Mutating a minibinder against sortase

The target is a sortase from Eubacteriales, possibly a single domain of it: MTSYKGKNDYLSIPSIGLALPVMQQWSYPGLKIAPGRYSGSLYTDDLVIAGHNYARHFSPLTQLTVGTEVLFVDMNDNTWHYAVSDTEVLQPTQIEEMAVKTPENNWDLTLFTCTTTGQARYALRCVRTDE

The starting design is a helical minibinder of 63 residues: MTEEEQDELWDDMIEEGYAKAKSVKELAEYFKKFAEISKEKGYEKVYEYMLMAYEVWRDFYER

Predicted complex (target, then binder):
């Protein structure tokens, strides 16, 4: 069980009223509690966040369209602004490949749904808008 | 209680909190209550998960 160590970052998508803590370390049991950092970071423009398909978590991501505002608030209360740039439907074997940023892709933040069994289903690609 | 049965109970409790709570504070209070119930009944794995859920969401609303 991944231990909880204090204050978390959080994710906000105002258009659908979503506001969630983002745990510093994702884990399968932890996903039932809150989304967690899968890989990458804000500073390397390759942050990937895993989230459960609960209605309060990432199930509503399938409702979002390109251009939707996504906000990430770090532990220092700095707000990082993003907009949805693409969506993907993923097979379970695509998780590791999906999380790797390549020169050909243009995303800075990725949110993806995952069940507690590790099956990825939907990924939302976002680009930073306040650079 | 089997590990699978405990996972199902913890899923049910999480979903109940998410369904009923009208605020983040109320959500954390449901998870605290569920942790206390789980401890009293000896469901140690469920207790540990519920306590973590309470602490994460408590800290979120206190931010």
């Amino acid at each position: 069980m991944t231990s909880y160590k204090g204050k978390n970052d959080y994710l906000s998508i105002p258009s659908i009223g979503l506001a969630l803590p983002v745990m510093q370390q994702w884990s399968y049991p932890g996903l039932k509690i809150a989304p967690g950092r899968y890989s990458g970071s804000l500073y390397t423009d390759d942050l990937v966040i895993a989230g459960h398909n609960y209605a309060r978590h990432f199930s509503p991501l399938t409702q979002l369209t390109v251009g939707t505002e996504v906000l990430f608030v770090d532990m220092n209360d700095n707000t990082w602004h993003y907009a949805v740039s693409d969506t993907e439907v993923l097979q379970p074997t695509q998780i590791e490949e999906m999380a790797v940023k390549t020169p050909e892709n243009n995303w800075d933040l990725t949110l993806f749904t995952c069940t507690t069994t590790g099956q990825a289903r939907y990924a939302l690609r976002c680009v930073r808008t306040d650079e | 209680m089997t590990e699978e049965e405990q996972d199902e109970l913890w899923d049910d409790m999480i979903e109940e909190g998410y369904a009923k709570a009208k605020s983040v504070k109320e959500l954390a209070e449901y998870f605290k209550k569920f942790a206390e119930i789980s401890k009293e009944k000896g469901y140690e794995k469920v207790y540990e998960y519920m306590l973590m859920a309470y602490e994460v969401w408590r800290d979120f609303y206190e931010r």

The site on sortase includes nonpolar strand residues (Ala19, Leu20, Pro21), helical residues (Pro29, Lys32, Ile33) and a loop bearing Tyr54, Arg56 and His57. The binder meets it mainly with helices 1 and 3. Structures and outcomes here are computed, not measured: each effect reflects how a predicted interface is rated. Below, residues belong to the binder unless assigned to sortase or the target.

Round 1 makes p.Glu29Asp in helix 2, and the predicted effect is positive. Neither acid has a steady partner on sortase, so contacts don't explain the gain. The mutation is kept.

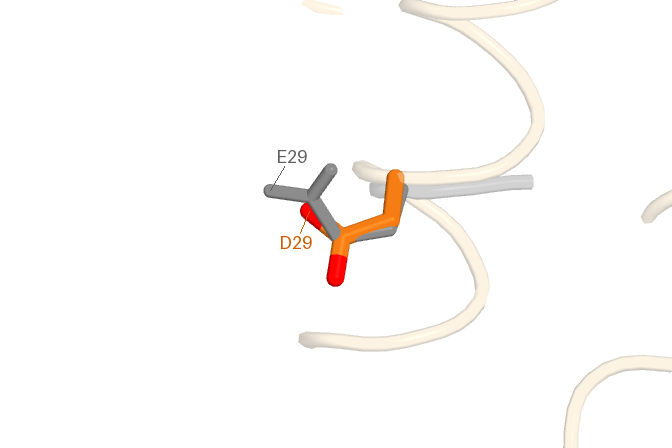
The p.Glu29Asp site, old side chain gray and new orange; target residues, blue in close-ups, are too distant to appear. Only one of the repeated predictions is pictured each time, with dashes for its possible hydrogen bonds; the text counts only contacts that most of the models share.

Round 2 tries p.Tyr18Asp in helix 1. Predicted binding is weaker. Tyr18 lies against target Tyr54 and Arg56 and hydrogen bonds to target His57 and the backbone of target Lys32 and Ile33. Aspartate trades this for a salt bridge to target Arg56, apparently a poor exchange. Tyrosine stays.

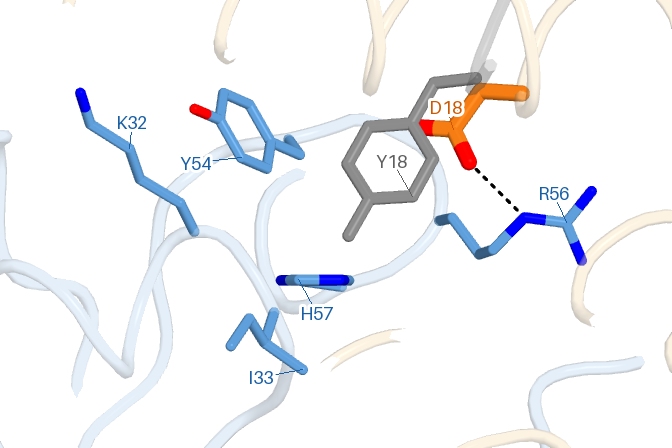
Binder p.Tyr18Asp with target Lys32, Ile33, Tyr54, Arg56 and His57.

Round 3 combines p.Ile14Leu and p.Tyr18Trp in helix 1 with p.Val56Leu and p.Phe60Met in helix 3. The predicted effect is strongly negative. Trp18 still touches target Arg56 but lacks tyrosine's side-chain hydrogen bonds. Leu56 leaves target Tyr4 and Ile33 for other neighbours, while Met60 keeps phenylalanine's partners. No single culprit is isolated, and all four are dropped.

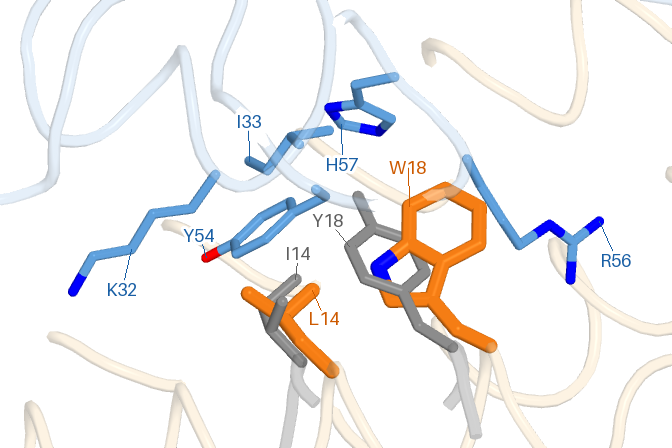
Binder p.Tyr18Trp and p.Ile14Leu with target Lys32, Tyr54, Arg56 and His57.

With p.Tyr18His in round 4, predicted binding is weaker. The smaller ring keeps a hydrogen bond to the backbone of target Lys32 but loses those to target Ile33, Arg56 and His57, which may account for the drop. The best design so far keeps tyrosine.

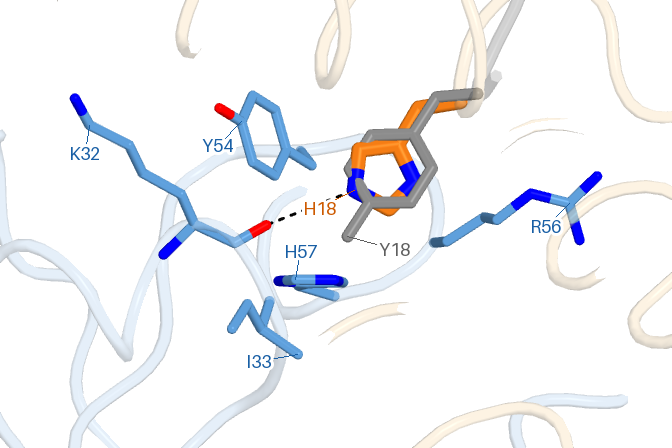
Binder p.Tyr18His with target Lys32, Ile33, Tyr54, Arg56 and His57.

Round 5 alters helix 3 with p.Val46Tyr, p.Tyr49Glu, p.Trp57Tyr and p.Tyr61Leu. The predicted effect is negative. Glu49 only grazes target Pro29, where tyrosine rested, and Tyr57 keeps the hydrogen bond to target Ile33 but loses target Leu20. Trp10 also loses its contacts, so reduced nonpolar packing is a plausible cause. The set is discarded.

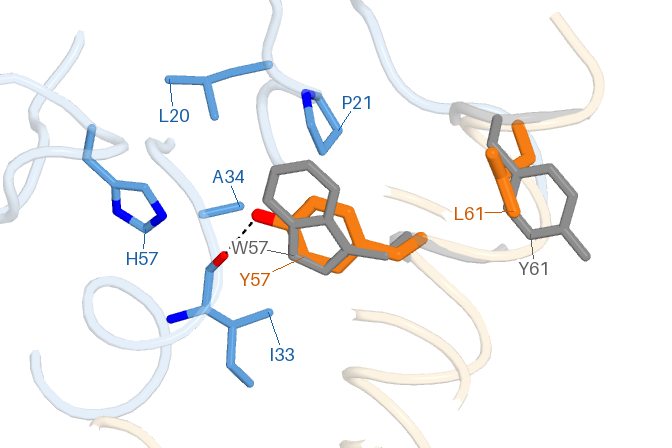
Binder p.Trp57Tyr and p.Tyr61Leu near target Leu20, Pro21 and Ile33.

Round 6 alters helix 1 with p.Glu8Lys, p.Trp10Phe, p.Asp12Lys and p.Tyr18His. Predicted binding is stronger, and all four carry forward. This time His18 hydrogen bonds to target His57 and, through its own backbone, to target Arg56. Phe10 stays against target Lys32, Ile14, Glu15 and Leu27 gain contacts, and the lysines make no steady ones. Since histidine alone was unfavorable, its companions may help seat the helix, though their shares are unknown.

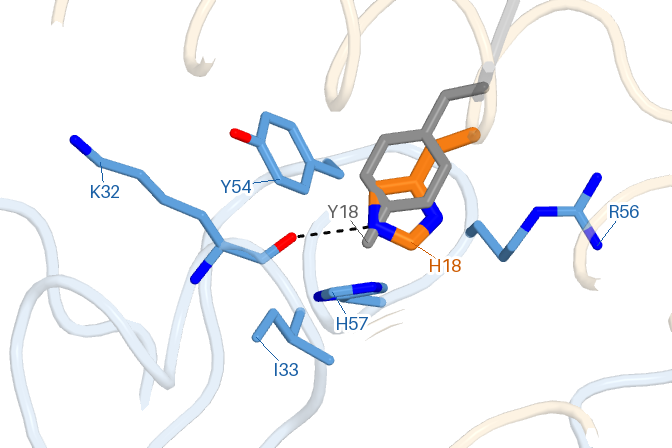
Binder p.Tyr18His among target Lys32, Ile33, Tyr54, Arg56 and His57.

Round 7 brings p.Asp11Glu, p.Tyr49Glu, p.Val56Phe and p.Phe60Tyr. Predicted binding is much weaker, so none is kept. The binder sits differently: the salt bridge to target Lys32 passes from position 11 to Glu49, and Tyr60 abandons target Tyr10, Ala19 and Leu20. Bulkier side chains at 56 and 60 may not fit the original arrangement.

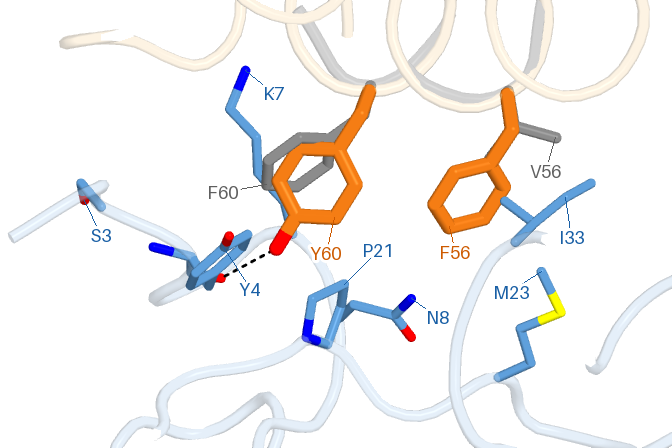
Binder p.Phe60Tyr and p.Val56Phe, the old binder overlaid on the new pose, with target Tyr4, Pro21 and Ile33.

Round 8 pairs p.His18Glu with p.Arg63Asn at the binder's C terminus, and the predicted effect is negative. Like aspartate earlier, Glu18 swaps a ring's broad contacts for a salt bridge to target Arg56. The short Asn63 loses arginine's hydrogen bonds to the backbone of target Asn8 and Asp74. Either loss could matter, and both mutations are dropped.

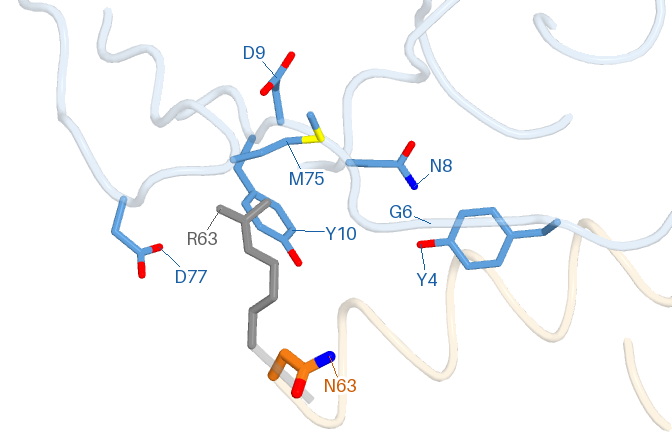
Binder p.Arg63Asn near target Asn8, Tyr10 and Asp77.

In round 9, p.Asp11Glu and p.His18Phe give weaker predicted binding. Glu11 touches target Lys32 without aspartate's salt bridge, despite carrying the same charge. Phenylalanine's ring cannot hydrogen bond, and it also loses target Tyr54. The round 6 design remains the best design so far.

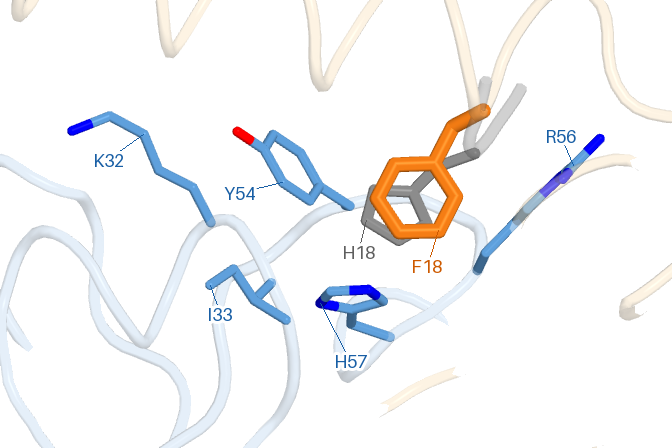
Binder p.His18Phe with target Lys32, Tyr54, Arg56 and His57.

Round 10 tests p.Phe34Tyr in helix 2. The predicted effect is about neutral, which fits a position that has no steady target contact with or without the hydroxyl. Phenylalanine stays.

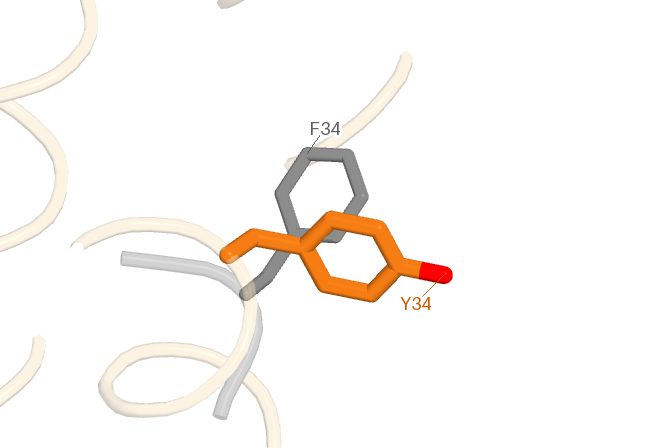
Binder p.Phe34Tyr, with no target residue close enough to draw.

After p.Thr2Ser in round 11, predicted binding is essentially unchanged. Neither residue in this N-terminal loop engages sortase. His18 loses its contacts with target Arg56 at no evident cost, and the mutation is not adopted.

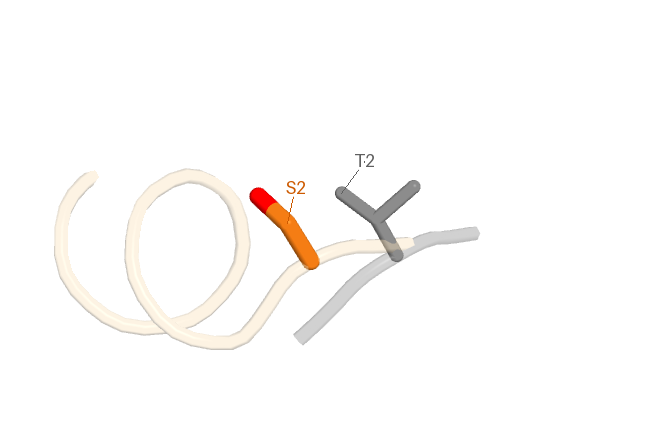
Binder p.Thr2Ser, with no target residue in range.

Round 12 makes p.Met50Ala in helix 3, with a negative predicted effect. Neither side chain steadily touches sortase, so the interface offers no explanation, although removing a long nonpolar side chain could alter the binder's own packing. Methionine stays.

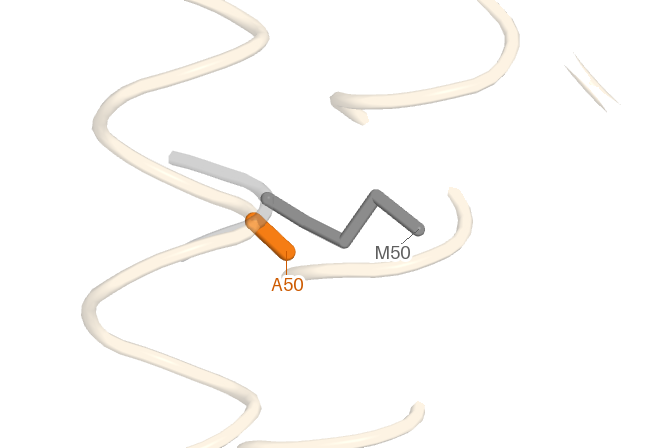
Binder p.Met50Ala, with no target residue near enough to show.

Round 13 tries p.His18Phe alone. Predicted binding is weaker, and histidine is retained. The new ring still meets target Arg56 and His57, but the hydrogen bonds to target Lys32 and His57 disappear, as does its contact with target Tyr54. With Asp11 unchanged this time, the result suggests that this polar corner prefers a polar ring.

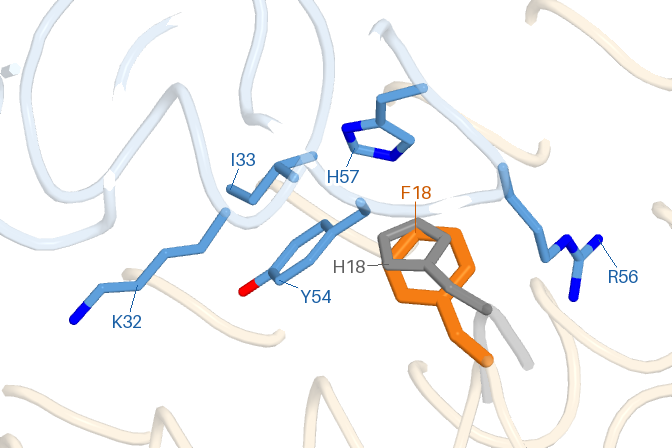
Binder p.His18Phe beside target Lys32, Ile33, Tyr54, Arg56 and His57.

Round 14 introduces p.Asp11Tyr, p.Leu27Arg, p.Asp59Leu and p.Arg63Trp. The predicted effect is strongly negative. Tyr11 cannot form the salt bridge to target Lys32, and Arg27 in helix 2 puts a positive charge beside target Arg56. Leu59 meets target Tyr4, while Trp63 lies against target Tyr10 and Val73 without arginine's hydrogen bonds. The new packing seems not to offset the repulsion and lost polar bonds, and nothing carries forward.

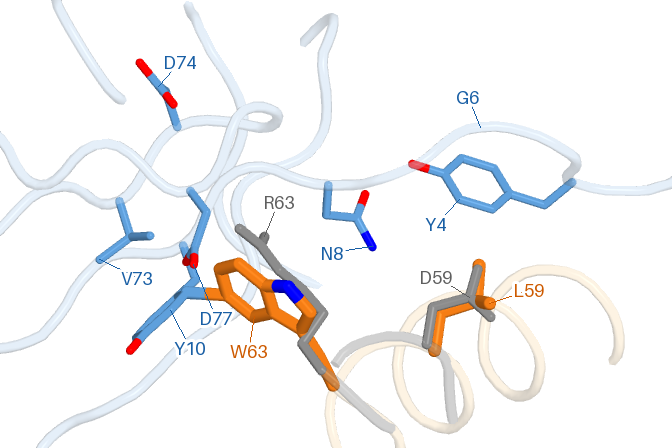
Binder p.Arg63Trp and p.Asp59Leu with target Tyr4, Tyr10, Val73 and Asp74.

Round 15 applies p.Ile14Val, p.Ala21Ile, p.Val56Pro and p.Asp59Asn. Predicted binding is far weaker, and the set is rejected. The shorter Val14 only brushes target Lys32, Ile21 loses the loop's backbone hydrogen bond to target Arg56 (Lys22 gains one), and Pro56 loses target Ile33. Proline lacks a backbone amide hydrogen and may distort helix 3, which could explain why Arg63 also loses its hydrogen bonds.

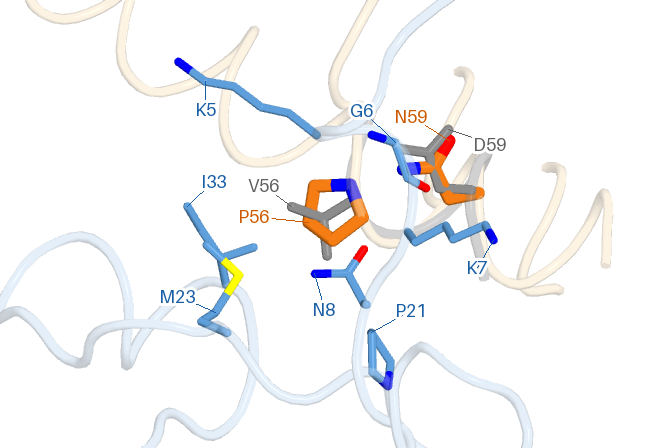
Binder p.Val56Pro and p.Asp59Asn with target Gly6, Lys7, Pro21 and Ile33.

Round 16 changes two loop positions, with p.Ala21Leu and p.Arg63Tyr. The predicted effect is negative. Leu21 preserves the backbone bond to target Arg56, whereas Tyr63 exchanges the bonds to target Asn8 and Asp74 for one to target Asp77. That points to position 63 without proving it. Neither is kept.

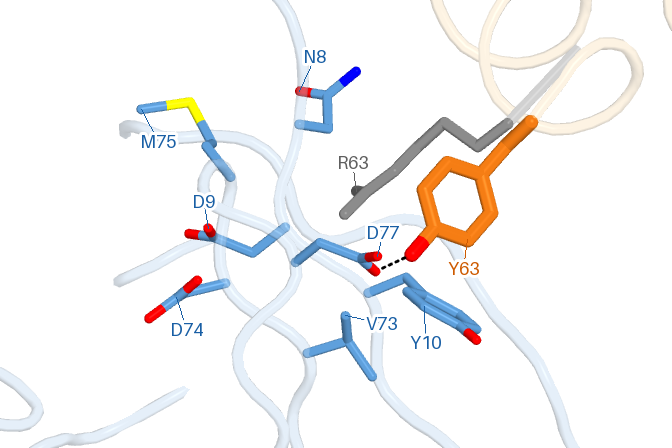
Binder p.Arg63Tyr with target Asn8, Tyr10, Asp74 and Asp77.

Round 17 joins p.Gly17Ala in helix 1 with p.Met50Ala. Predicted binding is stronger, and both are kept. Position 17 hardly reaches target Arg56 before or after. Ile14 gains contact with target Tyr54 as Glu15 loses it, and His18 gives up its bond to target Lys32, so contacts explain little. Because p.Met50Ala alone was unfavorable, Ala17 appears to make the difference in this pairing, perhaps because alanine stabilizes a helix better than glycine.

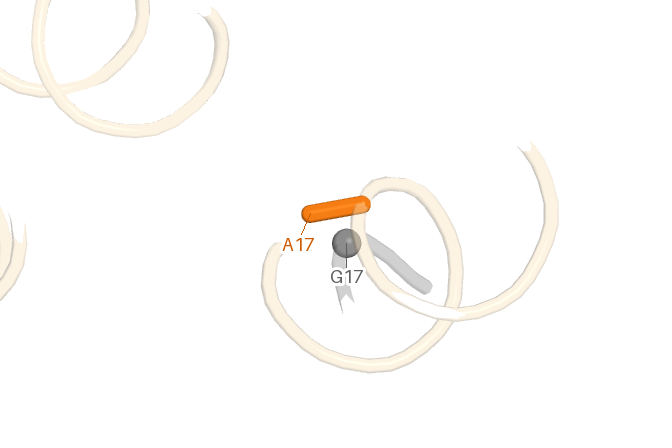
Binder p.Gly17Ala, with no target residue close enough to draw.

The round 17 design is the best overall, with a confidently modelled interface and much stronger predicted binding than the start. It carries p.Glu8Lys, p.Trp10Phe, p.Asp12Lys, p.Gly17Ala, p.Tyr18His, p.Glu29Asp and p.Met50Ala.

Its sequence is: MTEEEQDKLFDKMIEEAHAKAKSVKELADYFKKFAEISKEKGYEKVYEYALMAYEVWRDFYER

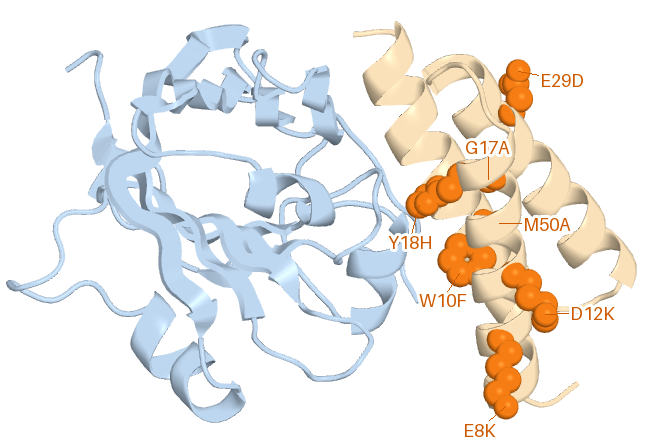
The final complex, target pale blue and binder pale orange, with side chains that differ from the start as orange spheres.

Against this sortase, the predictions favor a largely nonpolar face on helix 3: Tyr49 on target Pro29, Met52, Ala53 and a compact Val56 around target Ile33, and aromatic Trp57 and Phe60 over target Leu20 and Pro21. On helix 1, they favor Phe10 and Ile14 beside target Lys32, Asp11 pairing with its charge, and a polar ring at 18 against target Tyr54 and Arg56, either tyrosine or, with suitable companion mutations, histidine. The Ala21 backbone bonds to target Arg56, while the long, positive Arg63 reaches target Asn8, Asp74 and Asp77.

The predictions disfavor an acid or phenylalanine at 18. Less certainly, because these mutations came in groups, they disfavor bulk or proline at 56, glutamate at 49, a positive charge at 27, and replacing Asp11 or Arg63. Positions with little or no target contact count too, where the predictions favor Asp29, and Ala50 when it comes with Ala17.